Side-chain swaps in an antibody Fv against a cytochrome b5 domain

The starting design was an antibody Fv directed at a cytochrome b5 heme-binding domain-containing protein from Bacillota. Every structure and effect on binding described here was predicted by computation, not measured.

Target sequence: MEEITVEKTFTLKELAHYNGQDGAPAYIAVDGVVYDVSQRSAWKNGQHHGYKAGNDFSEQIKRAPHEKSVLPRLPKVGKLIN

Starting design: VH: QVQLQESGPGLVKPSETLSLTCTVSGFSISDDNWHWVRQAPGKGLEWLGVIYYSGKTKYNTPFTSRLTISVDTSKNQFSLKLSSVTAADTAVYYCARSYLTAFDHWGQGTLVTVSS VL: EIVLTQSPDFQSVTPKEKVTITCRASQSVGLLLHWYQQKPDQSPKLLIKHVNELASGIPSRFSGSGSGTDFTLTINSLEAEDAATYYCQQSLGGIYTFGQGTKLEIK

A model of the two together, with the target as the first chain:
Amino acid sequence: MEEITVEKTFTLKELAHYNGQDGAPAYIAVDGVVYDVSQRSAWKNGQHHGYKAGNDFSEQIKRAPHEKSVLPRLPKVGKLIN
Amino acid sequence: QVQLQESGPGLVKPSETLSLTCTVSGFSISDDNWHWVRQAPGKGLEWLGVIYYSGKTKYNTPFTSRLTISVDTSKNQFSLKLSSVTAADTAVYYCARSYLTAFDHWGQGTLVTVSS
Amino acid sequence: EIVLTQSPDFQSVTPKEKVTITCRASQSVGLLLHWYQQKPDQSPKLLIKHVNELASGIPSRFSGSGSGTDFTLTINSLEAEDAATYYCQQSLGGIYTFGQGTKLEIK
């Protein structure tokens, strides 16, 4: 049975605060889902191959199959909204 | 195991510079972010500023003109200098580490009294 | 500046009672809200990080809840050693502020 929790939502402006800079947690959005990448060494300082945490990564991840395969194992923090 | 210890003079004269050092042991300071927080007698906690592992600093607005935080990686230490002190700067001064913005390690604190 | 206002400022409570302490932010701080306990003559100690994550070694009688602007620290069955001052802290935008504190005394 899946646990039901209150779903946190983020606008793009709110998401930008979780950019892994200056000690902040690092989050990314992919296809409307916000993931925590703070514990990933690949996202050190909120950066990954020139991409920055705190952003919608949906288009960029299409060219990154290894990153896409990791998503199910990342903590889900909430949903991206307009 | 991370441990932090503040050191420096406990008495400072008005208009002079308050100078404190935090010695970090059990961990390298180049991997984390390091803060100064103070507490005036009988009052609450007041964040002063941070030095990030990158060397970047950020200070609480009232202190931007008087506060300098620096790091000495070879001694595994970071320091506070607060210039032009008055009696209002009398407080217990804590150094602290943050991880994902939570202060998870604190020094024991050192009382600094500003008095003639 | 984001102001954190705690309520109450002071509370005297009987052991084994449930205690709630609130922290209200002047604007949304998202999940960047943490709680500290400070016993007399001691350094602050992290209790709860990111709203509801219990810090290492903290008893399960402590819990946190809330989101956005309204947050609560709960002590489900107060123990004598819980006499302390409690602070919330936010970190949005890399600027850190504390609430004014809530002093909790045991009968």

Binder residues are marked VH or VL, and numbering runs sequentially along each chain rather than by an antibody scheme. In CDR-H2, VH Y52 lay against target D22, VH K56 and K58 formed salt bridges with that aspartate, and VH Y53 reached target N45. In CDR-H3, VH Y99 hydrogen-bonded to target Q39, and VH L100 rested on target P25 and S38. VL L31, L32 and L92 together met target H17, Y18 and P25. Each mutant was built on and compared with the best design so far, called the reference.

1. VH Y52F removed the hydroxyl from the tyrosine lying against target D22. The swap was predicted to be beneficial, and the mutant became the reference. Phenylalanine kept the contact, which suggested that the ring was the useful part. The hydroxyl may have been partly stripped of water without gaining a partner.

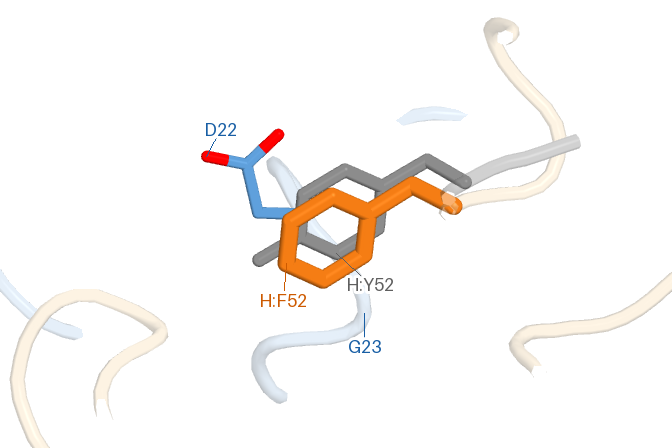
VH Y52F is shown beside target D22 and G23, with the old side chain gray, the new one orange and target residues blue. Only one of the repeated predictions is pictured each time, with dashes for its possible hydrogen bonds; the text counts only contacts that most of the models share.

2. VH F52Y restored the hydroxyl near target D22, while VH Y53T replaced a tyrosine that touched and hydrogen-bonded to target N45. The pair was predicted to be neutral, and the reference stood. VH Y52 still met the aspartate, but VH T53 had no lasting contact. Since tyrosine at VH 52 had been less favorable on its own, the threonine may have offset that cost.

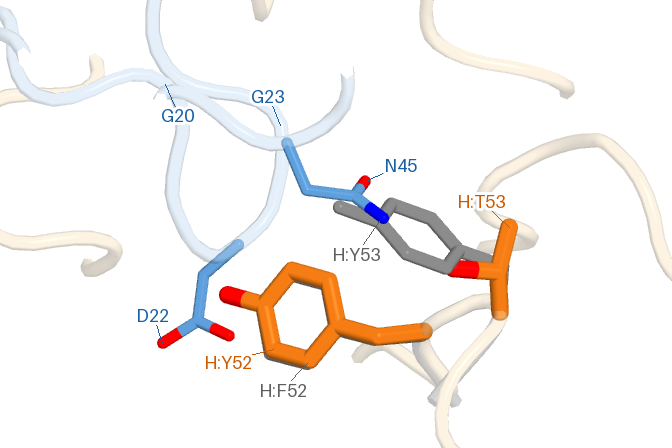
VH F52Y and Y53T are shown with target G20, D22, G23 and N45.

3. VH N33Y enlarged a CDR-H1 residue that grazed target G23, and VH Y53H changed the ring on target N45. This mutant was expected to be a much weaker binder and was set aside. The complex could not be modelled with confidence, so its contacts were unknown. Tyrosine at VH 33 may have crowded the target loop, but neither swap was tested alone.

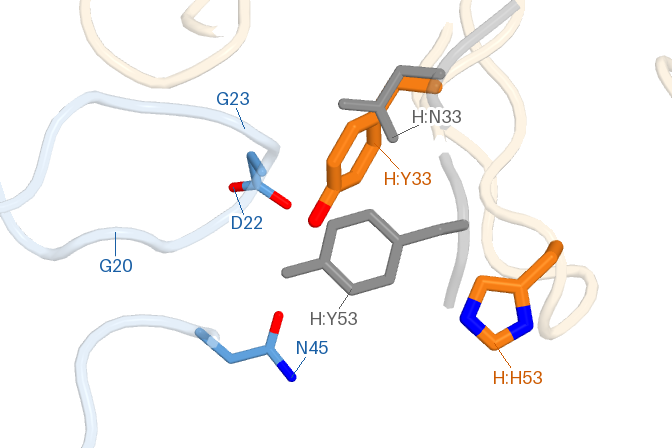
VH N33Y and Y53H are shown with target G20, D22, G23 and N45.

4. VL G30I added a side chain where CDR-L1 only brushed target Y18, and VL L92Y replaced the CDR-L3 leucine against target H17. Together they were expected to enhance affinity, and both were carried forward. VL I30 nestled among target F10, E14, H17 and Y18, while VL Y92 stayed against the histidine and added a hydrogen bond to it. VL H50 also gained contact with target P25, and VL L31 lost contact with target Y27. Filling the space between the target's strand and helix was a plausible benefit, although this pair could not apportion the credit.

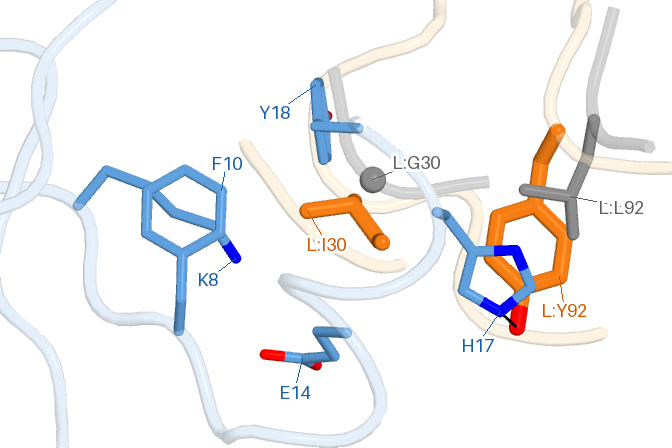
VL G30I and L92Y are shown with target K8, F10, E14, H17 and Y18.

5. VH Y53S and VL Y92L removed tyrosines that touched and hydrogen-bonded to target N45 and H17, respectively. The mutant was expected to be a stronger binder and became the reference. VH S53 made no stable contact, VL L92 still leaned on the histidine, and VL H50 left target P25. These losses did not explain the gain, but they suggested that neither hydrogen bond was essential.

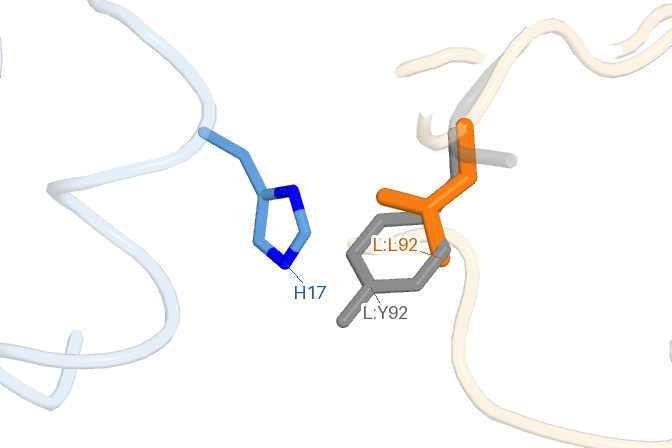
VL Y92L is shown beside target H17.

6. VH F52A removed the ring against target D22, and VH S54D put an acid where serine had skimmed that same residue. The pair was predicted to be deleterious and was dropped. Neither new side chain held on to the target, although VH K58 regained a salt bridge with target D22. Lost packing, repulsion between the aspartates, or both could have been responsible.

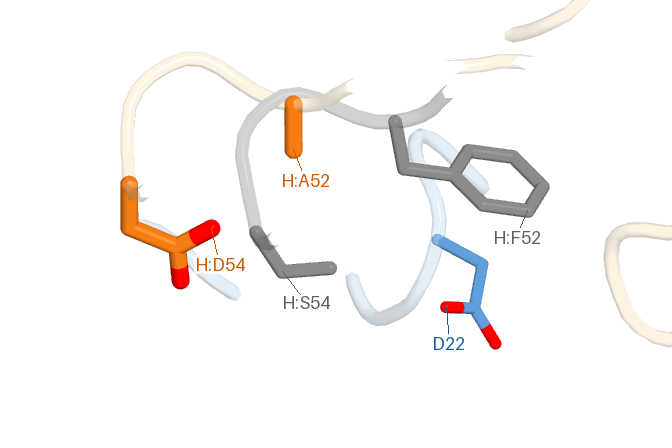
VH F52A and S54D are shown beside target D22.

7. VL I30L moved the branch point of the side chain touching target F10, E14, H17 and Y18. The swap was expected to leave affinity about the same, so isoleucine stayed. Leucine lost target F10 but kept the other neighbors, and the backbone of VL G66 gained a hydrogen bond to target K8. The patch seemed to accept either aliphatic shape.

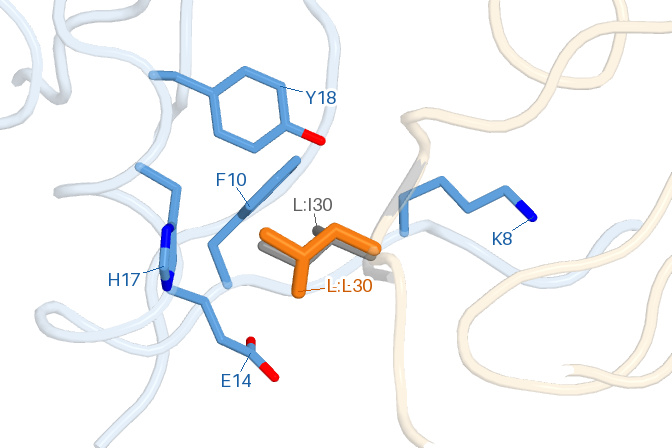
VL I30L is shown with target K8, F10, E14, H17 and Y18.

8. VL I30G removed that same side chain from target F10, E14, H17 and Y18. This was expected to reduce affinity, and the reference was retained. Glycine only grazed target Y18, and contacts gained by VH K58 with target D22 and by VL L31 with target Y27 did not compensate. This single swap isolated the value of the isoleucine, which probably came from burying nonpolar surface and perhaps from restraining the loop.

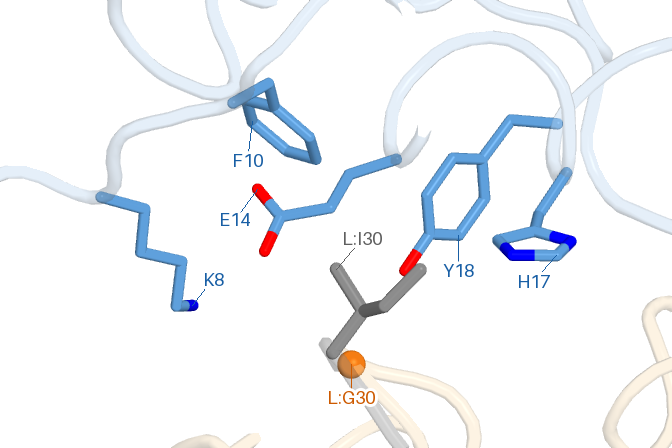
VL I30G is shown with target K8, F10, E14, H17 and Y18.

9. VH N33Q lengthened an amide side chain at the edge of target D22 and G23. It was predicted to be neutral and was not adopted. Glutamine made only glancing contact with target G23, so the extra reach apparently found nothing useful.

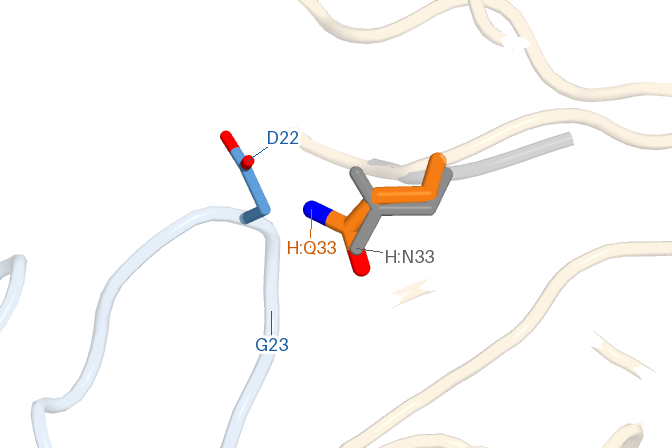
VH N33Q is shown beside target D22 and G23.

10. VH L100F put an aromatic ring in place of the leucine resting on target P25 and S38. The mutant was expected to bind about as well as the reference, which kept its leucine. Phenylalanine covered the same residues, suggesting that either hydrophobic side chain suited the proline's nonpolar ring and that extra bulk added little.

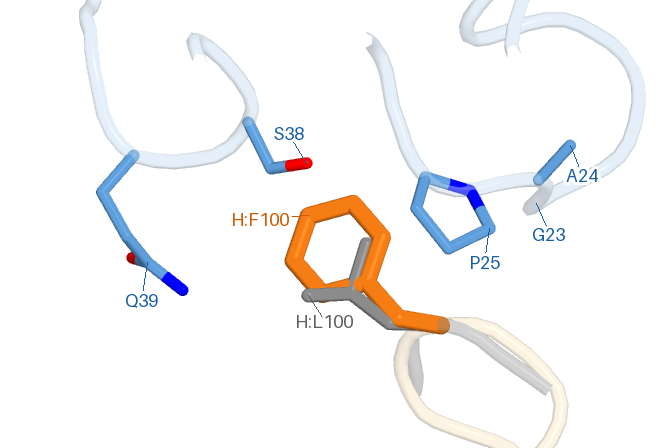
VH L100F is shown with target G23, A24, P25, S38 and Q39.

11. VH L100N and VL L92Q replaced leucines with amides, the former over target P25 and S38 and the latter at target H17. The pair was predicted to be strongly deleterious and was rejected. VH N100 kept only target P25, and VL Q92 scarcely reached the histidine, although VL L31 gained packing against target F10 and Y18. Amides are costly to bury without hydrogen-bond partners, which may have hurt at either site or both.

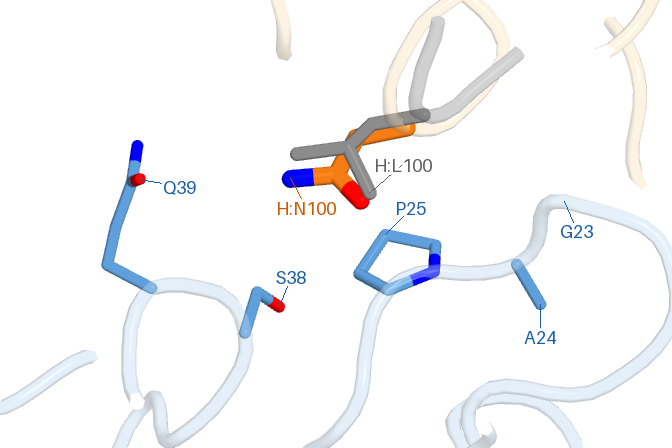
VH L100N is shown with target G23, A24, P25, S38 and Q39.

12. VL L31Y replaced a CDR-L1 leucine that touched target K8 and hydrogen-bonded through its backbone to target Y18. The swap was expected to enhance affinity and entered the reference. Tyrosine kept those interactions, packed against target F10 and hydrogen-bonded to the backbone of target T9. CDR-L2 also engaged target K8, through the backbone of VL H50 and a salt bridge from VL E53, while VH K58 again paired with target D22. A ring with a polar tip probably suited this strand, which offered both nonpolar side chains and an accessible backbone.

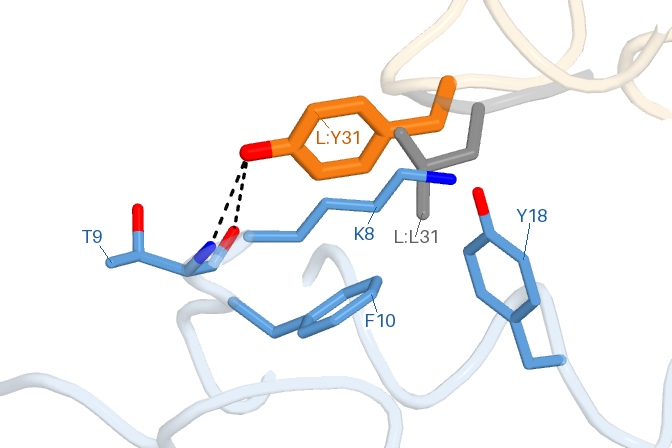
VL L31Y is shown with target K8, T9, F10 and Y18.

13. VH L100A trimmed the leucine on target P25 and S38, and VL I30G removed the isoleucine among target F10, E14, H17 and Y18. The mutant was expected to be a weaker binder and was not kept. Alanine merely brushed target G23 and P25, as glycine did target Y18. Lost packing was the likely cause, but VL I30G had already been unfavorable alone, so the alanine's share remained unclear.

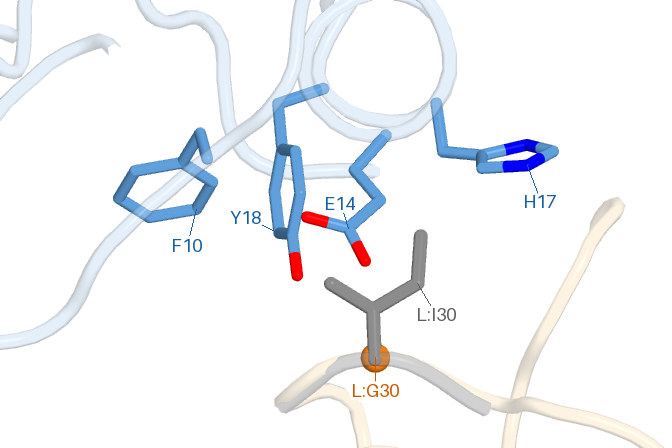
VL I30G is shown with target F10, E14, H17 and Y18.

14. VL Y31K exchanged the tyrosine spanning target K8, T9 and F10 for a flexible, positive side chain. It was expected to reduce affinity, and tyrosine stayed. Lysine retained contact with target K8 and the backbone bond to target Y18, but lost target T9 and F10. The links from VL H50 and E53 to target K8 also vanished. The tyrosine therefore seemed to support a wider network, and placing one lysine beside another may have added repulsion.

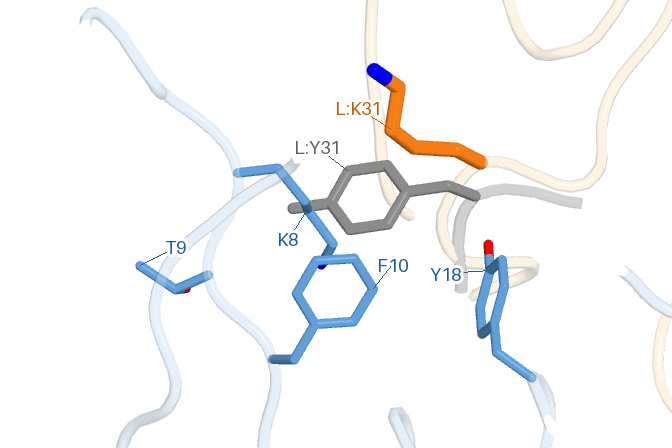
VL Y31K is shown with target K8, T9, F10 and Y18.

15. VH Y99H changed a CDR-H3 tyrosine that by then only skimmed target Q39, and VH T101N changed a threonine lightly touching target G23, A24 and P25. The pair was predicted to be neutral, leaving the reference unchanged. Histidine remained marginal, asparagine hydrogen-bonded to the backbone of target G23, and VL H50 met target P25. The new bond may have done little more than replace one to water.

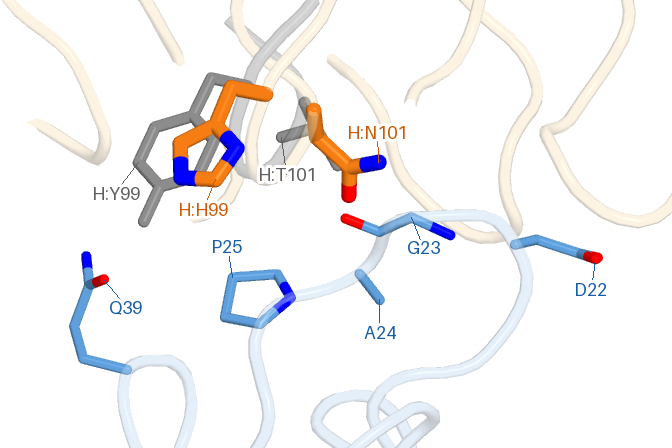
VH T101N and Y99H are shown with target D22, G23, A24, P25 and Q39.

The best design overall was mutant 12, which carried VH Y52F, VH Y53S, VL G30I and VL L31Y. It was expected to be a much stronger binder than the start, and its interface was modelled with confidence.

Final design: VH: QVQLQESGPGLVKPSETLSLTCTVSGFSISDDNWHWVRQAPGKGLEWLGVIFSSGKTKYNTPFTSRLTISVDTSKNQFSLKLSSVTAADTAVYYCARSYLTAFDHWGQGTLVTVSS VL: EIVLTQSPDFQSVTPKEKVTITCRASQSVIYLLHWYQQKPDQSPKLLIKHVNELASGIPSRFSGSGSGTDFTLTINSLEAEDAATYYCQQSLGGIYTFGQGTKLEIK

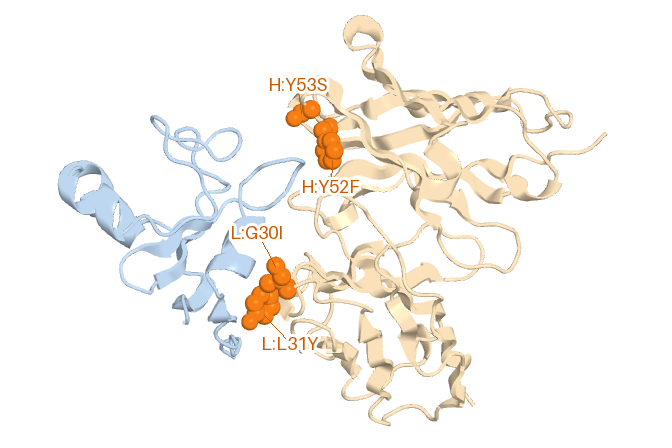
The whole final complex is shown with the target pale blue, the binder pale orange and the side chains that differ from the start as orange spheres.

Against this target, the predictions favored close packing by CDR-L1. They called for isoleucine or leucine at VL 30, against target E14, H17 and Y18, and tyrosine at VL 31, along the target strand from K8 to F10, with VL H50 and E53 holding target K8. Leucines at VL 32 and 92 and leucine or phenylalanine at VH 100 extended the nonpolar cover over target H17, Y18, P25 and S38. Around target D22, the favored arrangement was phenylalanine at VH 52 with the lysines at VH 56 and 58, although those lysines were never varied. A small residue sufficed at VH 53.

The predictions disfavored glycine at VL 30 and lysine at VL 31. They also disfavored, with evidence only as pairs, amides at VH 100 and VL 92, alanine at VH 52 with aspartate at VH 54, and tyrosine at VH 33 with histidine at VH 53. Well-fitted hydrophobic and aromatic side chains were a better guide to predicted affinity than added hydrogen bonds alone.